Researcher: The target is a phosphopantetheine-binding protein from Streptomyces, possibly just one domain of it: MTALVKEISELWGEYLDGCEVGADDDFFALGGNSLIGIRIIDRVTRDYGVELSVRDFYLAQTPARVAELIEQGRAQR

The starting binder is an antibody Fv, numbered sequentially along its heavy chain (HC) and light chain (LC): VH: DVQLQQSGAELVRPGASVKLSCKASGYTFTIPIFHWVKQTPVHGLEWIGAIDPELDRTAYSQKFKGKATKTADKSSSTAYMELRSLTSEDSAVYYCTISDVDTFTPRYWGQGTLVTVSS VL: DIVMTQSPKSMSMSVGERVTLSCKASENIRSYLSWYQQKPEQSPKLLIYGASNRYTGVPDRFTGSGSATDFTLTLSSVQAEDLADYYCGQTIGLLLTFGAGTKLELK

Modelled complex:
Amino acid sequence: MTALVKEISELWGEYLDGCEVGADDDFFALGGNSLIGIRIIDRVTRDYGVELSVRDFYLAQTPARVAELIEQGRAQR
Amino acid sequence: DVQLQQSGAELVRPGASVKLSCKASGYTFTIPIFHWVKQTPVHGLEWIGAIDPELDRTAYSQKFKGKATKTADKSSSTAYMELRSLTSEDSAVYYCTISDVDTFTPRYWGQGTLVTVSS
Amino acid sequence: DIVMTQSPKSMSMSVGERVTLSCKASENIRSYLSWYQQKPEQSPKLLIYGASNRYTGVPDRFTGSGSATDFTLTLSSVQAEDLADYYCGQTIGLLLTFGAGTKLELK
Repeated sequence: MTALVKEISELWGEYLDGCEVGADDDFFALGGNSLIGIRIIDRVTRDYGVELSVRDFYLAQTPARVAELIEQGRAQR
Repeated sequence: DVQLQQSGAELVRPGASVKLSCKASGYTFTIPIFHWVKQTPVHGLEWIGAIDPELDRTAYSQKFKGKATKTADKSSSTAYMELRSLTSEDSAVYYCTISDVDTFTPRYWGQGTLVTVSS
Repeated sequence: DIVMTQSPKSMSMSVGERVTLSCKASENIRSYLSWYQQKPEQSPKLLIYGASNRYTGVPDRFTGSGSATDFTLTLSSVQAEDLADYYCGQTIGLLLTFGAGTKLELK
């Protein structure tokens, strides 16, 4: 759980020009946009086997919430 | 019956500013997203930007950063756009349109507001 | 920013002909693409959302298809009332980007 949140926060930093990303930082407040979001969604599918929708990603906002979605997607497999 | 009622036509001088409004009613969206779109014969439909007043988010086209400022009043479901430092290239019809987070698709369009900038 | 490239720029058709319009995205937009019809002096009108779903009241002669970067709008049998400009637009999150449009004229 905590390890996944850290991994997602680091993933976001890769796409947000080296921003230090905290577990509760809002993706869009950090300068993210929906195109960057799609690239992250693709990485989540590749690395965790869970495909997130743009709607769910837009609503999740934070690495902690995205990690919850990933765990939910794994549990439903 | 979803309606987007836009403010009336504007005739303004170069260098002035104008503030356009778009009042939405009759929708059932939980998170409405308002978009502003410019139309000219030369460029067709050009997206200016969007505002999500529920989650307090905005986005702007790179072309219109610095030209346009968007605000919204959540309680009255009204989106606003201010265009500043007007030139003749800003003469256009300006549309508002509304989407939701389920499809992100603009479904309902206002009637358009004609802005004419003349010296 | 995403670039949406529409082709052709214009075409003239006879009633009853089949028409195919192309829209290409500069990046993968999955199926977050919509098609709009705009008649002279009117606001744009949604035809297709999610690449292939007809909006309410749109005749079944309009068919959208494609995904990722390549999309088409097909009219199986053009009617006189279909004289309009047609735009595609990507609709991902807050972003909205239109193509330059295709003008459909009837002979």

How does it sit?

Modeller: The structures and effects here are all computed predictions about the interface, not measurements. HC D52, L55, R57, V101 and F104 gather around target Y58, as does LC L94. LC Y32 and I92 touch target V54, while LC I92 and L95 meet target S34. Salt bridges join HC R57 to target D26, HC D102 to target R55, LC E27 to target R39, and LC R30 to target D42 and E51.

Researcher: What's the verdict on HC I to V at position 31, with LC R to H at 30 and G to M at 93?

Modeller: Favorable: stronger predicted binding. LC G93 only grazes the target, but methionine's flexible, nonpolar side chain reaches target F28, S34, G37, V54, F57 and Y58. Filling that largely hydrophobic pocket probably helps, though no edit is isolated. LC H30 trades the salt bridges for a hydrogen bond to target D42, and HC V31 makes no steady contact. This mutant becomes the reference.

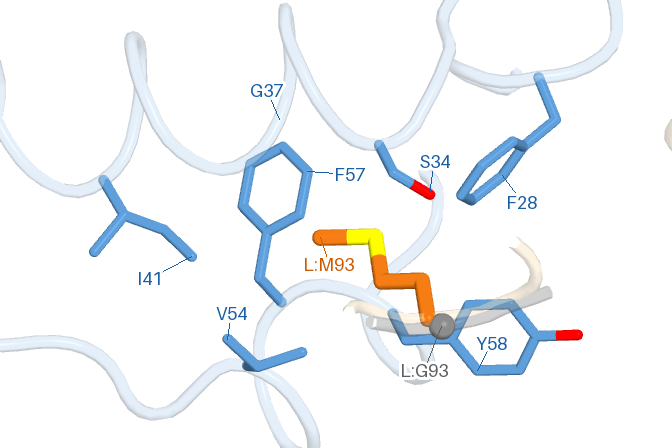
LC G93M among target F28, V54, F57 and Y58, with the old side chain gray, the new one orange and target residues blue. Throughout, dashed lines are the polar contacts of just the one model drawn; a bond that most other predictions lack is treated as absent in the text.

Researcher: Do HC L to W at 55 and V to Q at 101, with LC Y to W at 32 and I to Y at 92, impair binding?

Modeller: Yes, predicted binding is impaired, and the pose changes. HC W55 leaves target Y58 for D42, T45 and R46, LC W32 leaves target V54 for the G31–I36 stretch, and HC Q101 loses steady contact. The larger rings may not fit the original arrangement.

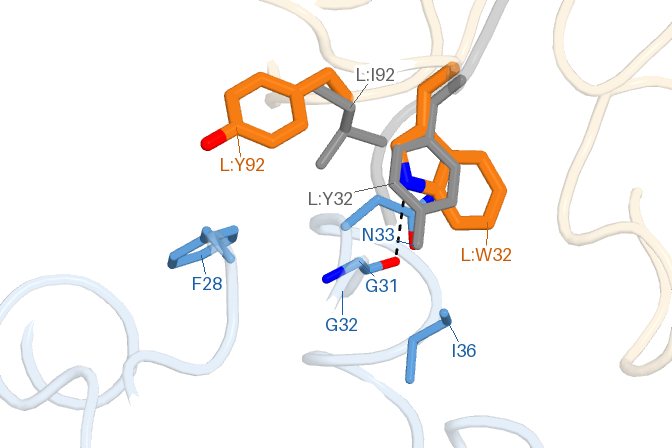
LC Y32W and I92Y near target F28, G32, N33 and I36, with the old binder laid onto the new pose.

Researcher: Does HC D to N at 52, with LC I to L at 92 and L to F at 95, weaken or strengthen the association?

Modeller: It greatly weakens it in the prediction, leaving no reliable pose. In the reference, HC D52 hydrogen-bonds to target Y58 and both LC residues hold target S34. Disturbing both sites may be too much.

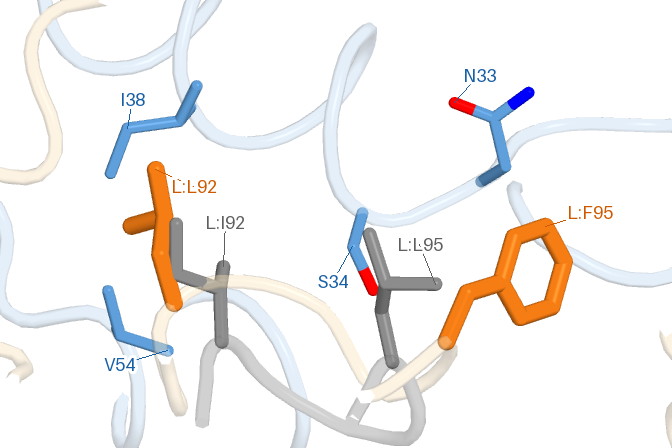
LC I92L and L95F near target S34, I38 and V54, with the mutant laid onto the reference pose.

Researcher: What's the verdict on HC D to E at 52 with LC L to I at 95?

Modeller: Indifferent: no real predicted change. HC E52 keeps a carboxylate and the hydrogen bond to target Y58, adding some packing. LC I95 still touches target S34 but loses its backbone hydrogen bond. The reference stays.

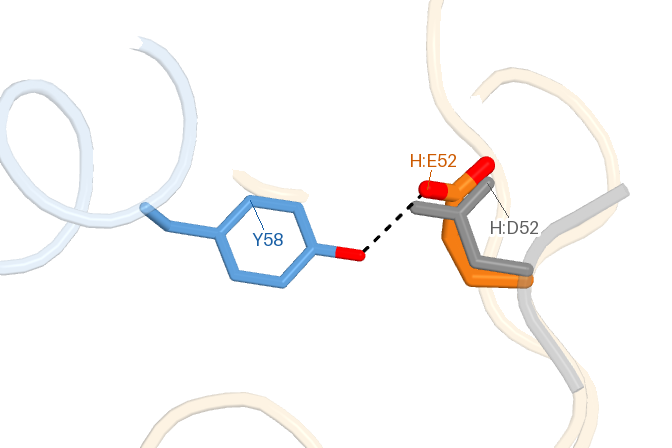
HC D52E beside target Y58.

Researcher: Do LC H to R at 30 and L to R at 94 impair binding?

Modeller: Yes, severely, by prediction. LC R30 regains a salt bridge with target D42, and LC R94 lies against target F28 and Y58, where leucine touches only Y58. LC Y32 loses its hydrogen bond to target V54's backbone. I suspect a cost for burying charge among the rings.

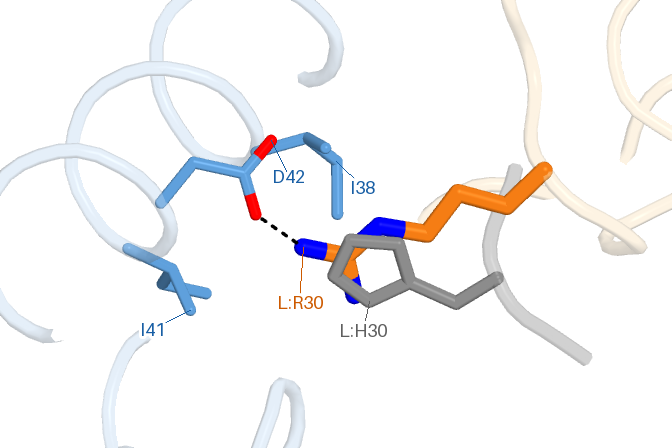
LC H30R beside target I38, I41 and D42.

Researcher: Do HC L to M at 55, V to P at 101 and D to V at 102, with LC L to I at 94, weaken or strengthen the association?

Modeller: They are predicted to weaken it. HC M55 extends to target L59 and Q61, and LC I94 keeps target Y58. But HC P101 gives up valine's packing on target R55, Y58 and L59, and uncharged HC V102 cannot pair with R55. Those losses plausibly dominate.

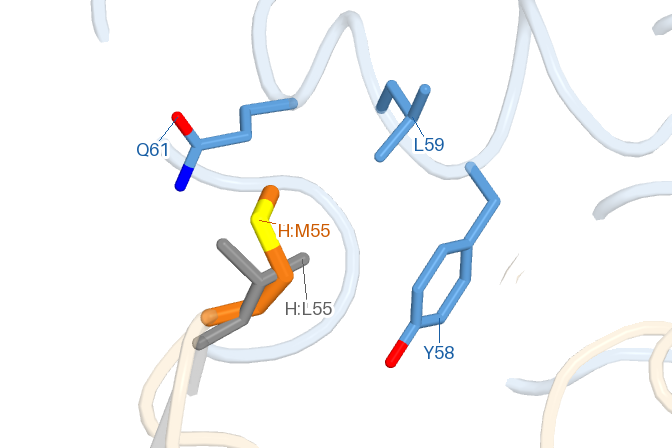
HC L55M beside target Y58, L59 and Q61.

Researcher: What's the verdict on HC D to N at 52 and L to I at 55?

Modeller: Unfavorable: much weaker predicted binding. HC N52 still hydrogen-bonds to target Y58 and HC I55 still rests against it, so the contacts don't explain the drop.

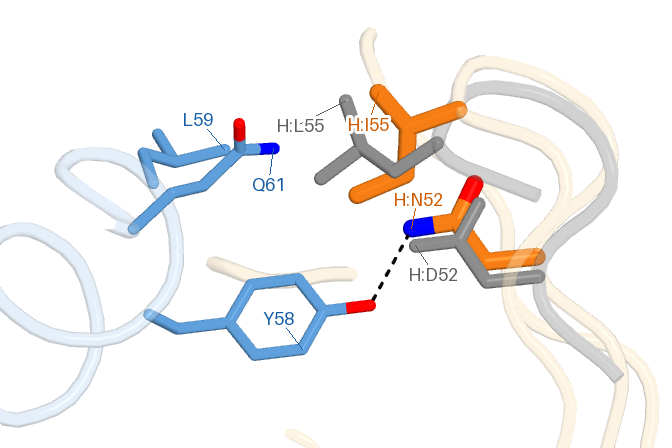
HC L55I and D52N near target Y58, L59 and Q61.

Researcher: Does HC V to I at 101, with LC I to L at 92, impair binding?

Modeller: No, predicted binding is left intact, and the reference stays. HC I101 covers the same target R55, Y58 and L59. LC L92 shifts its packing from target S34 to I38 but keeps the hydrogen bond to S34, which comes from its backbone. Similar aliphatic residues seem tolerated here.

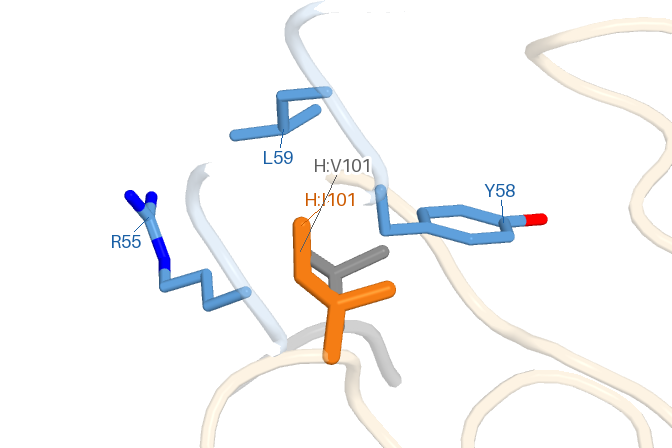
HC V101I against target R55, Y58 and L59.

Researcher: Do LC Y to R at 32 and L to N at 94 weaken or strengthen the association?

Modeller: The prediction is far weaker, with no trustworthy pose. In the reference, LC Y32 covers target V54 and hydrogen-bonds to its backbone, while LC L94 touches target Y58. Charged or polar replacements probably suit those surfaces poorly.

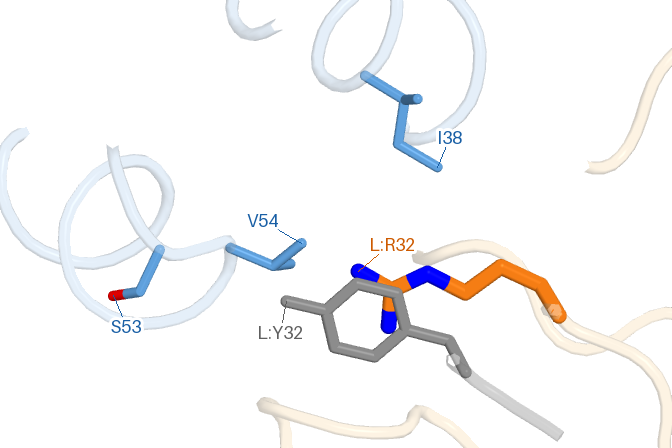
LC Y32R near target I38, S53 and V54.

Researcher: What's the verdict on HC T to E at 58, with LC H to R at 30 and T to V at 91?

Modeller: Indifferent: predicted binding is about the same, so none is kept. LC R30 forms the salt bridge with target D42 but stops touching I38. The other positions make no steady contact before or after. Since arginine is tolerated here, LC R94 looks the likelier cause of the earlier drop.

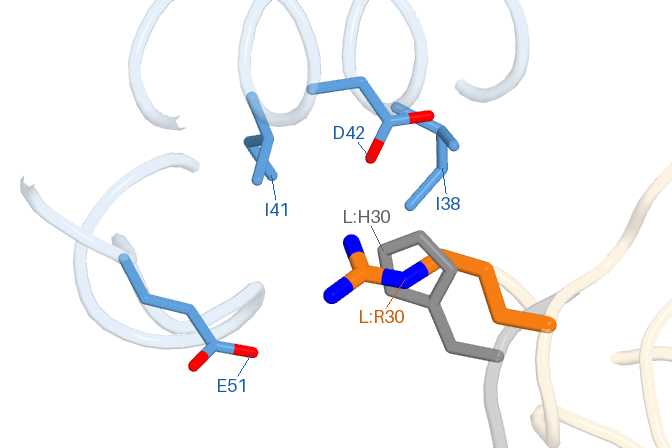
LC H30R near target I38, D42 and E51.

Researcher: Do HC L to Y at 55 and R to Y at 57, with LC Y to S at 32, impair binding?

Modeller: Yes, predicted binding falls sharply, and no pose is dependable. The edits remove HC R57's salt bridge to target D26, add bulk beside target Y58 and take the ring off target V54. I can't separate their effects.

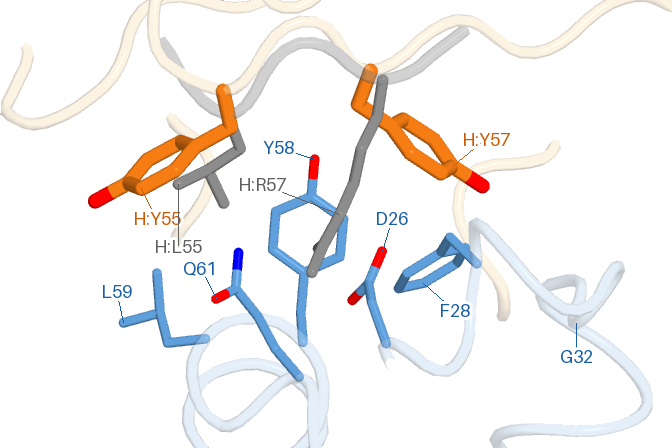
HC R57Y and L55Y near target D26, F28 and Y58, with the mutant laid onto the reference pose.

Researcher: Do HC I to V at 33 and R to Y at 57, with LC Y to F at 32 and L to Q at 95, weaken or strengthen the association?

Modeller: They greatly weaken the modelled association, again without a reliable pose. HC I33 only brushes target Y58, but the other edits alter HC R57's pairing with target D26, remove LC Y32's hydroxyl near target V54, and put a polar side chain by target S34. Any could contribute.

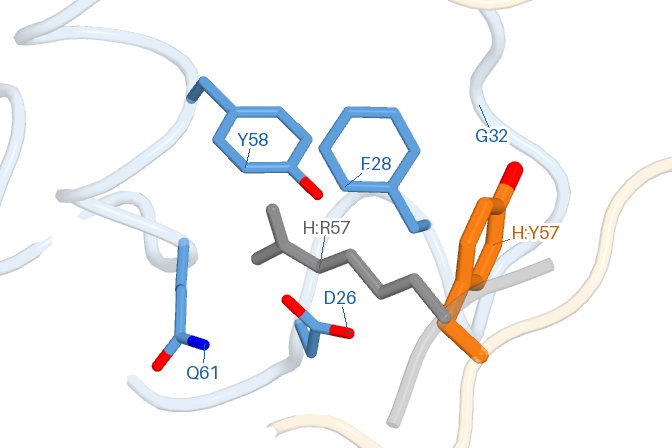
HC R57Y near target D26, F28, Y58 and Q61, with the mutant laid onto the reference pose.

Researcher: What's the verdict on HC S to T at 99 with LC T to G at 91?

Modeller: Favorable: stronger predicted binding. Neither position steadily touches the target before or after, yet HC I33 now packs against target Y58 and LC L94 reaches target F28. The loops may settle differently, an indirect effect. This mutant is the new reference.

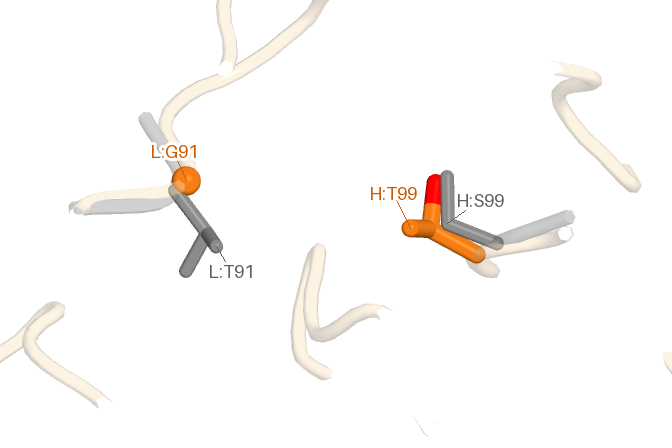
HC S99T and LC T91G, with no target residue close enough to draw.

Researcher: Do HC R to Y at 57, T to E at 58, D to E at 102 and P to A at 106 impair binding?

Modeller: No, they improve predicted binding and become part of the reference. HC Y57 replaces the salt bridge with hydrogen bonds to target D26 and Q61, while lying against D26, F28, Y58 and Q61. A ring with a hydroxyl plausibly suits that mixed aromatic and polar patch. The longer HC E102 keeps the salt bridge to target R55 and adds packing. HC E58 and A106 make no steady contact. The credit can't be divided, but HC Y57 evidently doesn't always undo the pose.

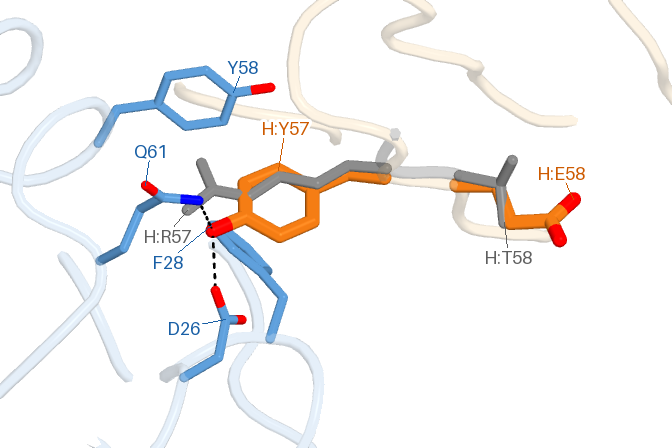
HC R57Y and T58E near target D26, F28, Y58 and Q61.

Researcher: Do HC D to E at 52 and Y to I at 57, with LC N to D at 28 and L to Y at 94, weaken or strengthen the association?

Modeller: They weaken it greatly in the prediction, with no credible pose. HC E52 is tolerated in an earlier mutant, and LC N28 hardly meets the target. Likelier causes are HC I57, which cannot make tyrosine's hydrogen bonds, and LC Y94, which may crowd target F28 and Y58.

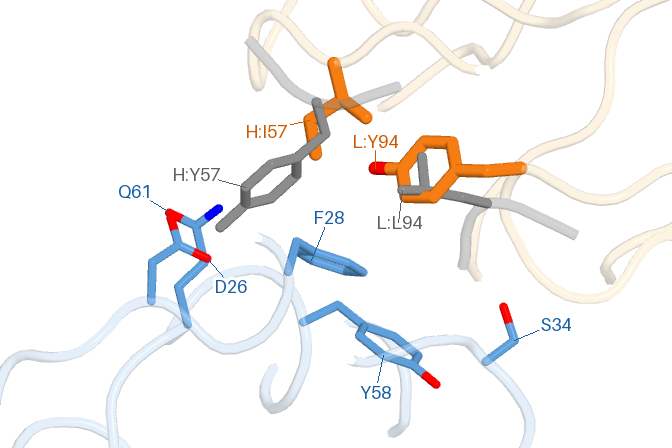
HC Y57I and LC L94Y near target D26, F28 and Y58, with the edited side chains in close-up.

Researcher: What's the verdict on L to I at both HC 55 and LC 94?

Modeller: Unfavorable: much weaker predicted binding. HC I55 adds target F28 and Q61 to its contacts, but LC I94 loses F28 and only skims Y58. HC Y57 also lets go of target D26 and Y58. Branching nearer the backbone may disturb how these neighbours fit together.

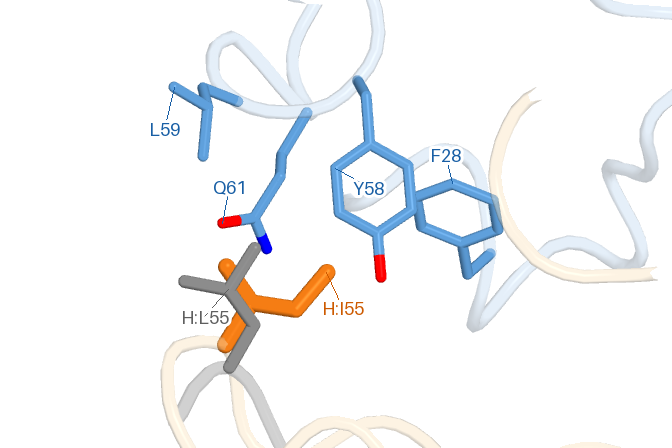
HC L55I near target F28, Y58, L59 and Q61.

Researcher: Do HC D to Y at 52, L to F at 55 and E to K at 102, with LC L to A at 94, impair binding?

Modeller: Yes, heavily, in a prediction with no reliable pose. HC K102 would bring like charge to target R55 in place of a salt bridge. The new rings may crowd target Y58, while LC A94 is probably too short for leucine's packing.

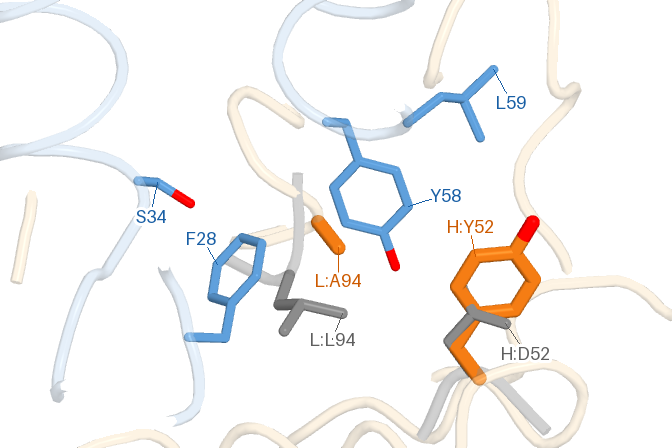
LC L94A and HC D52Y near target F28 and Y58, with the mutant laid onto the reference pose.

Researcher: Does HC D to F at 52, with LC L to I at 95, weaken or strengthen the association?

Modeller: It is predicted to weaken it greatly, and no pose is convincing. LC I95 is tolerated earlier alongside HC E52, so suspicion falls on phenylalanine, which is bulky and cannot make aspartate's hydrogen bond to target Y58.

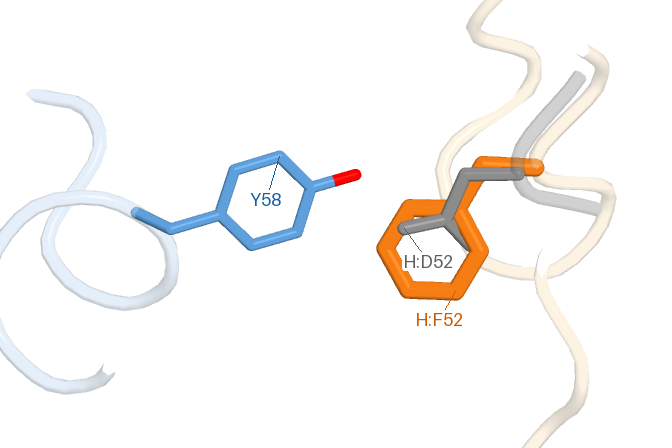
HC D52F beside target Y58, with the mutant laid onto the reference pose.

Researcher: Which design comes out best?

Modeller: The current reference, with a confidently modelled interface and far stronger predicted binding than the start. It carries HC V31, Y57, E58, T99, E102 and A106, with LC H30, G91 and M93.

Its sequence is: VH: DVQLQQSGAELVRPGASVKLSCKASGYTFTVPIFHWVKQTPVHGLEWIGAIDPELDYEAYSQKFKGKATKTADKSSSTAYMELRSLTSEDSAVYYCTITDVETFTARYWGQGTLVTVSS VL: DIVMTQSPKSMSMSVGERVTLSCKASENIHSYLSWYQQKPEQSPKLLIYGASNRYTGVPDRFTGSGSATDFTLTLSSVQAEDLADYYCGQGIMLLLTFGAGTKLELK

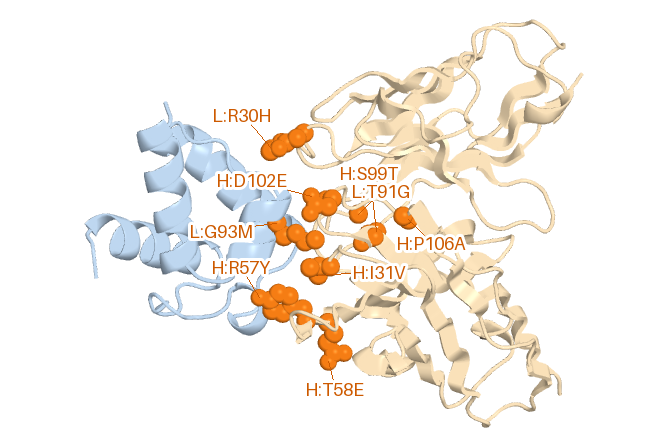
The final complex, with the target pale blue, the binder pale orange and side chains that differ from the start as orange spheres.

Researcher: So what does this target want from a binder?

Modeller: The predictions favor nonpolar packing around target F28, V54, F57 and Y58, with methionine at LC 93, leucines at HC 55 and LC 94, a small aliphatic residue at HC 101, and rings at HC 104 and LC 32.

They also favor polar partners: an acid at HC 52 for target Y58, tyrosine at HC 57 for target D26 and Q61, glutamates at HC 102 and LC 27 for target R55 and R39, histidine or arginine at LC 30 for target D42, and backbone hydrogen bonds from LC 92 and 95 to target S34. HC T99 and LC G91 together seem to help indirectly.

Avoid losing the acid at HC 52 or 102, or replacing HC L55, LC Y32 or LC L94, even conservatively. Every such mutant is predicted to bind worse, though each carries other edits, so these warnings remain inferences.